Fitting a nanobody to a DUF302 domain-containing protein

How does a binder grip a surface that is partly oily and partly charged? This site on a DUF302 domain-containing protein from Actinomycetes places alanine, valine, leucine and proline beside aspartates and a lysine. Nonpolar groups gain from being covered, whereas charges pay for losing water unless they find a partner. Nothing here was measured: structures and binding effects alike are computed predictions.

Target sequence: MNLRTRHLQVFGVIDHAAAARTAGLTMLFETVIVFGNPAVGTALMLADPRIGYDLPMRMLVRALPTGGSEIVYRDPMTLASEYDLADVVPVLEKLSSLLLDIADGIR

Starting nanobody: QVQLVESGGGLVQAGGSLRLSCAASGIIFDFIYMAWYRQDPGKQRALVARIYSTGRTYYDDSVKGRFTISRDNAKNTVHLQMNSLKPEDTAVYYCNAFSDEDLEEYWGQGTQVTVSS

Predicted complex (target, then binder):
Amino acid sequence: MNLRTRHLQVFGVIDHAAAARTAGLTMLFETVIVFGNPAVGTALMLADPRIGYDLPMRMLVRALPTGGSEIVYRDPMTLASEYDLADVVPVLEKLSSLLLDIADGIR
Amino acid sequence: QVQLVESGGGLVQAGGSLRLSCAASGIIFDFIYMAWYRQDPGKQRALVARIYSTGRTYYDDSVKGRFTISRDNAKNTVHLQMNSLKPEDTAVYYCNAFSDEDLEEYWGQGTQVTVSS
């Protein structure tokens, strides 16, 4: 799937290991990717404005002590239990599928 | 490529009615919602009404009871029935839609509504 047809933008990257080094500390690789797009965010916030607290979306990529890495993210469908999103459930379903595809592509 | 095409705008006397229509052309997507916005000179576009594919609607308070939004999901069309028009309803009205299929929103070119006193 072409990322431009998804219109997902990276808003930021939080490199926790680099931040630890600036404090004189060491830790394994751990990085948060912050991403989304305004059209998707707007559609969700129009349904329930309070969801802006939980947007944009994030993924964590971290090194494991045993070698390898893991990817951690919230399933967008869980937001349906916290916010009034009944009219936009198909948006959450699409996002769940996209996050899974992105996570699989990283592995 | 999806385009939204508005029709039904024009000049009408106060107390009159207009029916705005908007249809998607090109490759047709299902839209989670369709909406009408208005724009006054020098201001940002403001929501007038929104309708979801579920049938749920939202209206700005200034138009409740006078305007009715409706949609035909099979044809991807949306309508705004504007009754009891007032001079303050004069604005450019824009059709807007959002699709979960490509996670994009779309805008029409706008149609002028002018209400004379």
């Amino acid at each position: 799937m072409n990322l431009r047809t998804r219109h997902l933008q990276v808003f930021g990257v939080i490199d926790h290991a680099a931040a630890a080094r600036t404090a004189g500390l060491t830790m394994l690789f751990e990085t948060v990717i912050v991403f989304g797009n305004p059209a998707v965010g707007t559609a969700l916030m129009l349904a329930d404005p309070r969801i802006g607290y939980d947007l944009p979306m994030r993924m964590l990529v971290r090194a494991l002590p045993t070698g390898g890495s893991e990817i951690v993210y919230r399933d967008p469908m869980t937001l349906a239990s916290e916010y009034d999103l009944a009219d936009v459930v198909p948006v959450l379903e699409k996002l769940s599928s996209l996050l899974l595809d992105i996570a699989d592509g990283i592995r | 490529q999806v385009q939204l095409v508005e029709s039904g705008g024009g000049l009408v006397q106060a107390g009159g009615s207009l029916r705005l229509s908007c249809a998607a052309s090109g490759i047709i997507f299902d839209f989670i919602y369709m909406a009408w916005y208005r724009q006054d000179p020098g201001k940002q576009r403001a929501l007038v009404a929104r309708i979801y594919s579920t049938g749920r609607t939202y209206y700005d308070d200034s138009v409740k009871g006078r305007f009715t939004i409706s949609r035909d999901n099979a044809k991807n069309t949306v309508h705004l029935q504007m009754n009891s028009l007032k001079p303050e309803d004069t604005a450019v009205y824009y059709c807007n839609a959002f699709s979960d299929e490509d996670l994009e929103e779309y805008w029409g070119q706008g149609t002028q509504v002018t209400v004379s006193s």

Numbering runs sequentially along each chain rather than by an antibody scheme. All mutations are in the nanobody, and each mutant is compared with the baseline, the best design so far.

At the start, CDR1 rests Ile32 on the target's Pro90, and Tyr33 on its Ala43 and Leu46. CDR2 faces the target's acidic loop around Asp84 and Asp87, while CDR3 lies against helical residues including the target's Val40 and Lys94.

1. Would F98Y+D100Q+D102A be a gain or a loss for binding? A predicted loss. In the baseline's CDR3, Phe98 covers the target's Ala39, Val40 and Ala43, Asp100 lies against its Pro90 and Val91, and Asp102 has no stable partner. Tyrosine may bring an unwelcome hydroxyl to a nonpolar patch, but the mutant cannot be placed reliably, so the cause is uncertain.

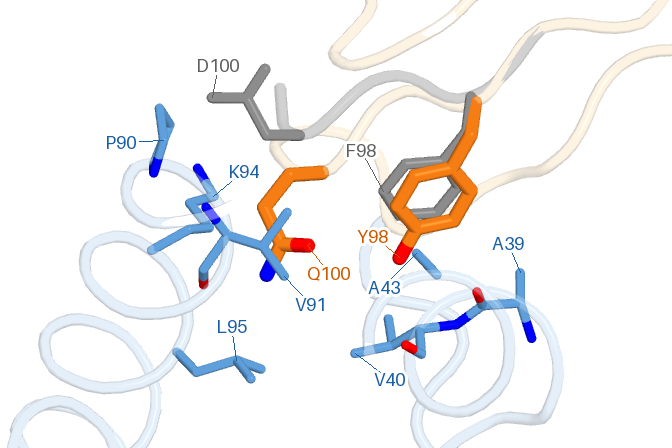
F98Y and D100Q overlaid on the baseline pose near target Ala39, Ala43 and Pro90, with old side chains gray, new ones orange and target residues blue. The close-ups each come from a single predicted structure, whose polar contacts are dashed; the text follows the consensus of the predictions, so the two can differ.

2. Does Y52F+E105F improve binding, or is it a liability? It greatly improves predicted binding. In CDR2, Tyr52 meets only the target's Asp87, whereas Phe52 also reaches its Ala47 and Val88. In CDR3, Glu105 merely grazes the target's Ala39, whereas Phe105 spreads over Ala39, Thr42, Ala43 and Leu46. Both rings plausibly bury more nonpolar surface, outweighing contacts lost by the binder's Tyr33, Arg50 and Phe98. This mutant becomes the baseline.

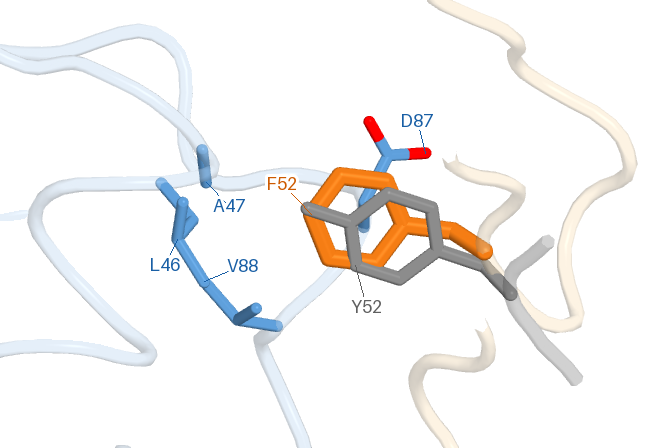
Y52F beside target Leu46, Ala47, Asp87 and Val88.

3. Could I32N+F98S weaken the interaction? Yes, it is predicted to weaken it sharply. Ile32 now covers the target's Val88 and Pro90, and Phe98 its Ala39 and Ala43. Small polar side chains probably shield these hydrophobic spots poorly, and no dependable binding arrangement emerges.

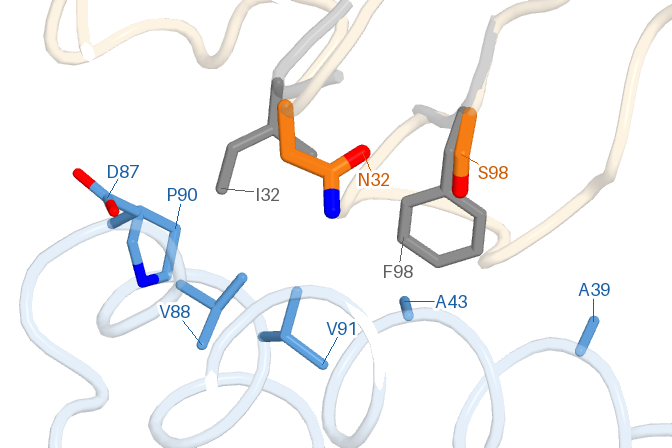
I32N and F98S on the baseline pose, near target Ala43, Val88 and Pro90.

4. Assume Y33F+L103F+E104K+F105E were introduced. Is binding predicted to drop? Yes, steeply. The mutant trades the Phe105 ring for a carboxylate and reverses the charge at 104, near the target's His7. It also alters Tyr33, on the target's Leu46, and enlarges Leu103, on its Val40 and Lys94. Losing the ring is a likely cause, though the modelled complex is too uncertain to confirm it.

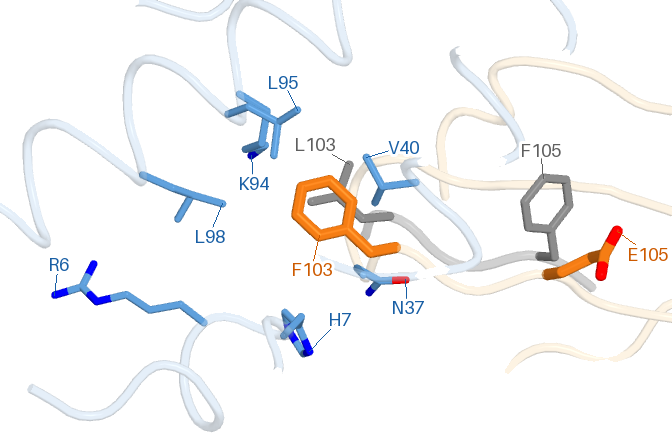
L103F and F105E with target His7, Val40 and Lys94.

5. Would F52I+R56K+E101D+F105H be a gain or a loss? A large predicted loss, with no trustworthy placement. Position 52 loses its ring and 105 becomes more polar. Even the conservative swaps affect working residues: Arg56 forms salt bridges with the target's Asp84 and Asp87, and Glu101 has a backbone hydrogen bond with its Lys94. The four effects cannot be separated.

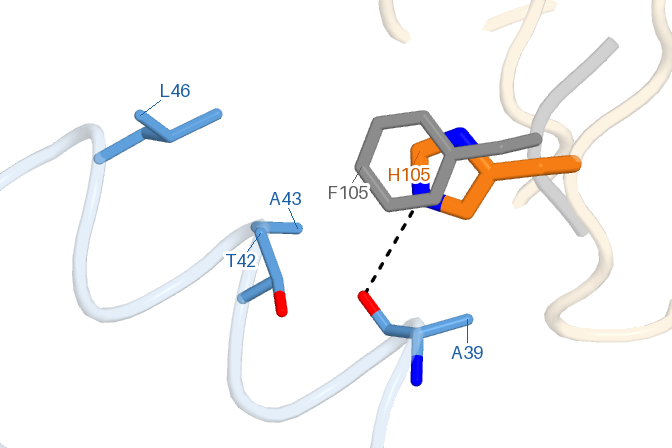
F105H beside target Ala39, Thr42, Ala43 and Leu46.

6. Does I32F+R56Y+F98M+L103D help binding, or is it a liability? It is a serious predicted liability, and the docking becomes unclear. Tyrosine cannot reproduce Arg56's salt bridges, and a short aspartate offers the target's Val40 less hydrocarbon than Leu103 does. Phe32 and Met98 stay hydrophobic but may fit differently.

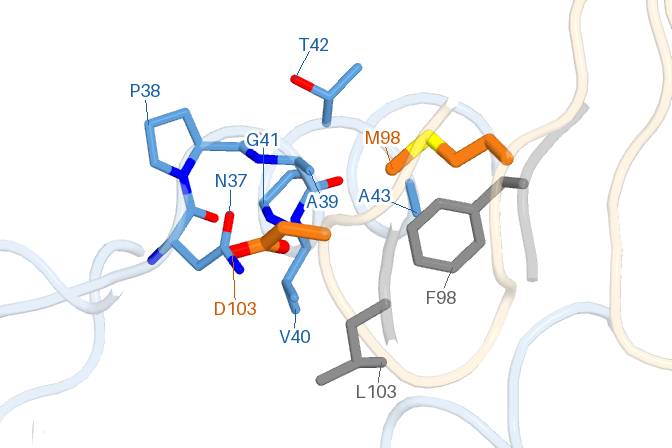
F98M and L103D on the baseline pose, near target Ala39, Val40 and Ala43.

7. Could F29S+I32L+Y33L+F52W weaken the interaction? Unlikely; it is predicted to strengthen it. Trp52 keeps phenylalanine's partners and adds the target's Leu46, which Leu33 now only brushes. Leu32 still covers the target's Val88 and Pro90, and position 29 stays off the interface. The binder's Phe98 exchanges target Ala39 for Val91. The broader ring at 52 is a plausible source of the gain, and all four mutations enter the baseline.

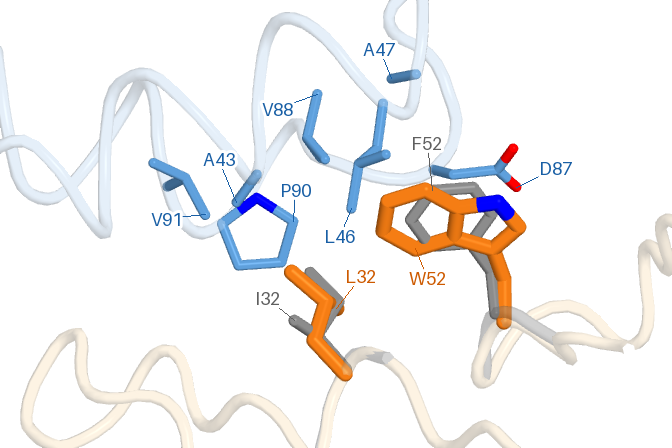
F52W and I32L near target Leu46, Ala47, Val88 and Pro90.

8. Assume I28T+W52Y+D100F+F105E were introduced. Is binding predicted to drop? Yes, by a wide margin, and no convincing complex is found. Positions 52 and 105 revert to their starting residues, which covered much less of the target. That probably matters, although a bulky ring also replaces Asp100 beside the target's Pro90. Ile28 has no lasting contact to lose.

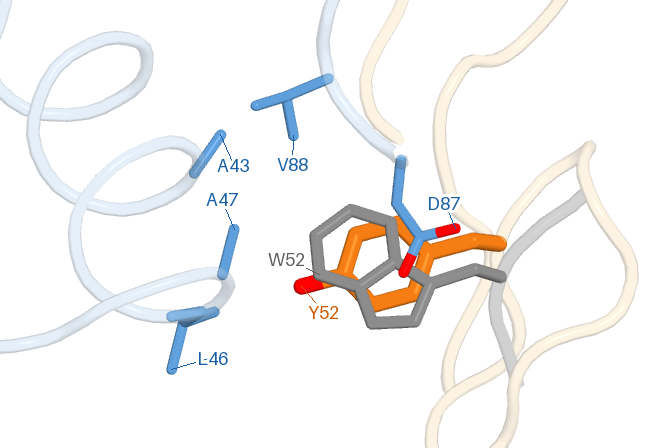
W52Y near target Leu46, Ala47, Asp87 and Val88.

9. Would R50K+F98L+D100G+L103E be a gain or a loss? A predicted loss. Lys50 preserves arginine's hydrogen bond to the target's Leu46 backbone. Leu98 keeps the target's Ala43 but loses Val91, and Glu103 keeps its Val40 but loses Lys94. Gly100 trades contact with the target's Pro90 for a backbone hydrogen bond to Lys94. The binder's Leu32 also leaves target Val88 and Pro90, so thinner hydrophobic coverage may explain the result.

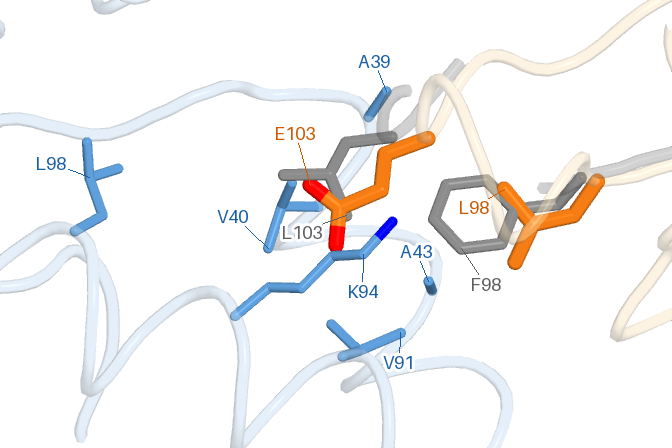
L103E and F98L near target Val40, Ala43, Val91 and Lys94.

10. Does L32H+F98V improve binding, or is it a liability? The prediction makes it a major liability, with the nanobody's position unresolved. Histidine brings polarity to the target's Val88 and Pro90, and valine is probably too short to span its Ala43 and Val91 as Phe98 does.

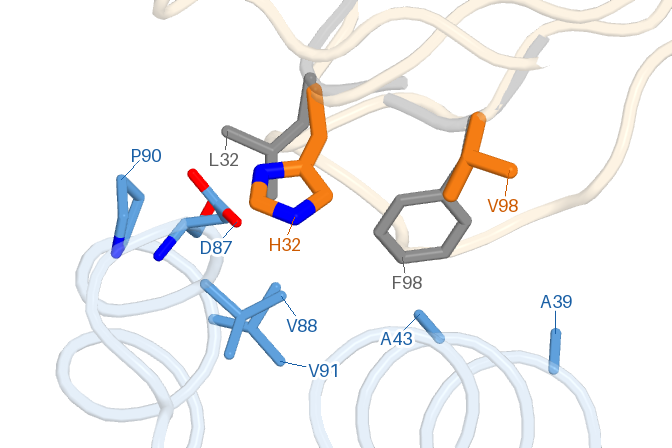
L32H and F98V on the baseline pose, near target Ala43, Val88, Pro90 and Val91.

11. Could L33F+F98Y+D100N weaken the interaction? Yes, severely, by the prediction. Yet Phe33 settles against the target's Leu46, Tyr98 meets its Ala39 and Ala43, and Asn100 touches its Val91 and hydrogen-bonds to its Pro90 backbone. The binder's Arg50 loses its hydrogen bond and position 98 leaves target Val91, but these contacts do not readily explain so large a drop.

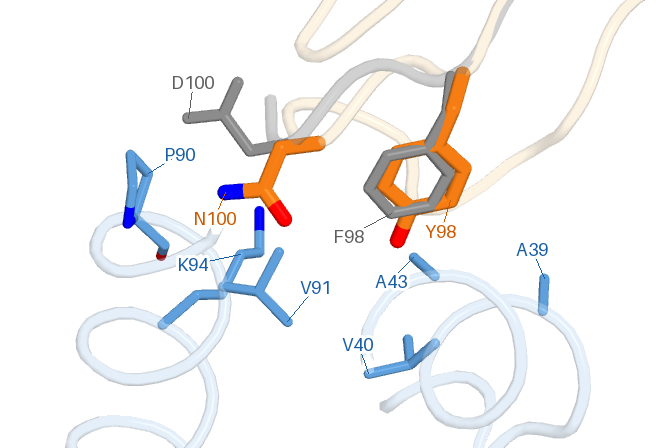
F98Y and D100N near target Ala39, Ala43, Pro90 and Val91.

12. Assume L32E+L33F+R56L+F98R were introduced. Is binding predicted to drop? Yes, heavily, and no credible fit remains. Besides the added ring at 33, the mutant puts charges at 32 and 98, which face nonpolar target residues, and removes the charge at 56, which faces two aspartates. The chemistry looks mismatched at all three places.

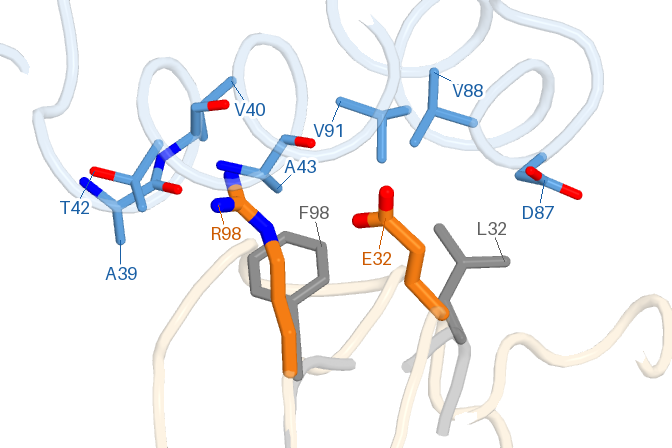
F98R and L32E on the baseline pose, near target Ala43, Val88 and Val91.

13. Would D30S+R50K+L103E be a gain or a loss? A predicted gain. Glu103 lies against the target's Val40, as leucine does, and now forms a salt bridge with its Lys94. Lys50 keeps its hydrogen bond, and position 30 stays clear of the target. The binder's Leu33 closes onto target Leu46, while Phe98 loses target Val91 and Asp100 loses Pro90. Mutant 9 shares R50K+L103E but lacks this salt bridge, suggesting that the benefit depends on the accompanying residues. All three mutations join the baseline.

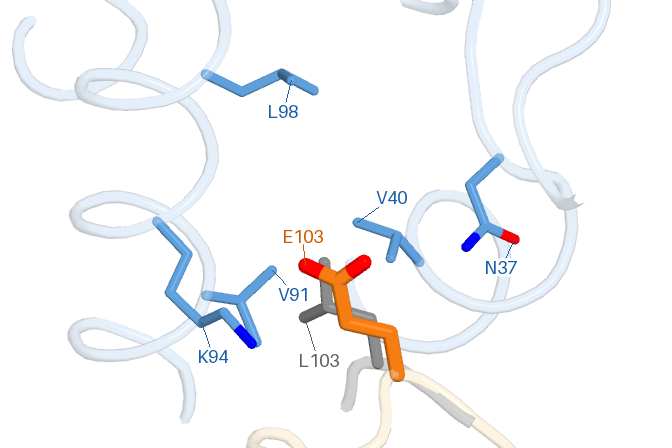
L103E near target Val40, Val91 and Lys94.

14. Does L32I+F98W+E104D+F105T improve binding, or is it a liability? It is a large predicted liability. Ile32 retains the target's Val88 and Pro90, and Trp98 adds its Val91. However, Asp104 loses glutamate's hydrogen bond to the target's His7, and Thr105 gives up the whole helical patch under Phe105. These shorter side chains apparently fail to reach.

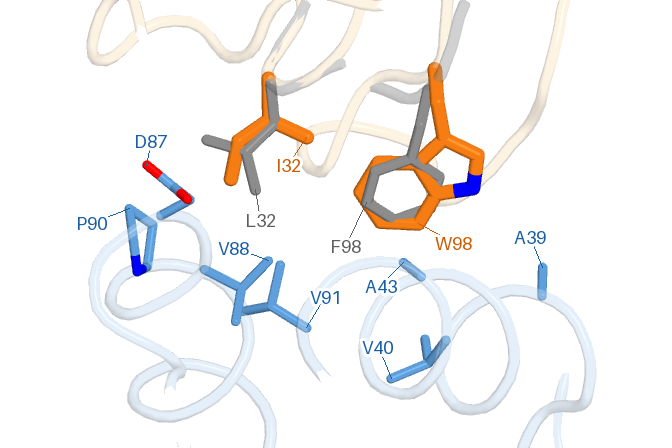
F98W and L32I near target Ala43, Val88, Pro90 and Val91.

15. Could D100G+E103R weaken the interaction? Yes, a steep fall is predicted, with no well-defined complex. Both original residues engage the target's Lys94, Asp100 through a backbone hydrogen bond and Glu103 through its charge. Arginine probably turns attraction into repulsion, and glycine may loosen CDR3.

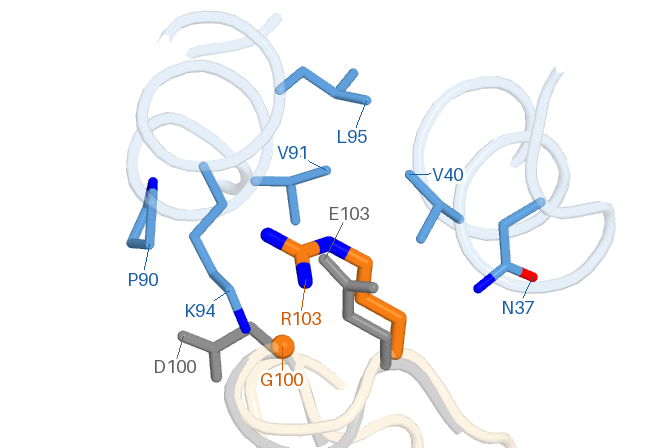
E103R and D100G on the baseline pose, near target Val40, Pro90 and Lys94.

16. Assume W52L+F105V were introduced. Is binding predicted to drop? Yes, drastically, and the model finds no secure placement. Trp52 and Phe105 both cover broad patches that meet at the target's Leu46. Their replacements are hydrophobic but smaller, which suggests that size and shape matter too.

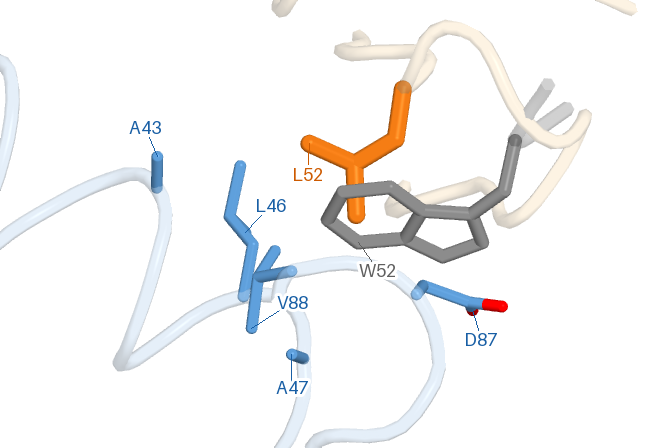
W52L near target Leu46, Ala47, Asp87 and Val88.

17. Would T54R+R56T+F98Y+F105V be a gain or a loss? A predicted loss. Arg54 gives up threonine's hydrogen bond to the target's Asp87 for one to its Ala86 backbone. Thr56 hydrogen-bonds to target Asp87 but cannot form salt bridges. Tyr98 adds the target's Ala39, while Val105 only skims it, and the binder's Leu33 and Glu101 lose contacts. The missing salt bridges and ring probably outweigh the additions.

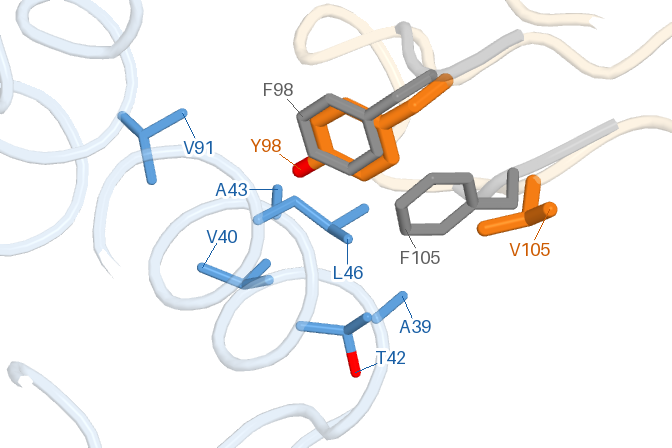
F98Y and F105V near target Ala39, Thr42, Ala43 and Leu46.

The best design is mutant 13, which also carries the mutations of mutants 2 and 7. Its predicted binding is far better than the start's, and its interface is modelled with confidence.

Final nanobody: QVQLVESGGGLVQAGGSLRLSCAASGIISSFLLMAWYRQDPGKQRALVAKIWSTGRTYYDDSVKGRFTISRDNAKNTVHLQMNSLKPEDTAVYYCNAFSDEDEEFYWGQGTQVTVSS

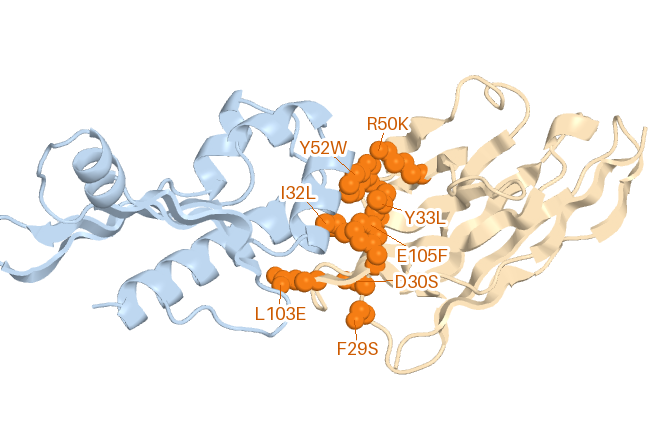
The final complex, with the target pale blue, the binder pale orange and side chains that differ from the start shown as orange spheres.

What does this target want? Mutations always came in groups, so individual preferences are inferences. The predictions favor broad aromatic side chains over its nonpolar surface: Trp52 across the target's Leu46, Ala47, Asp87 and Val88, and Phe105 along its Ala39, Thr42, Ala43 and Leu46. They also favor Phe98 on target Ala43, since every mutant replacing it fares worse, and leucine or isoleucine at 32 over target Val88 and Pro90.

Around these, they favor complementary polar groups: Arg56 and Thr54 at the target's aspartates, Glu103 at its Lys94, Glu104 at its His7, and lysine or arginine at 50 for its Leu46 backbone. They argue against polar residues at 32 and 98, smaller side chains at 52 and 105, removing Arg56, and a positive charge at 103.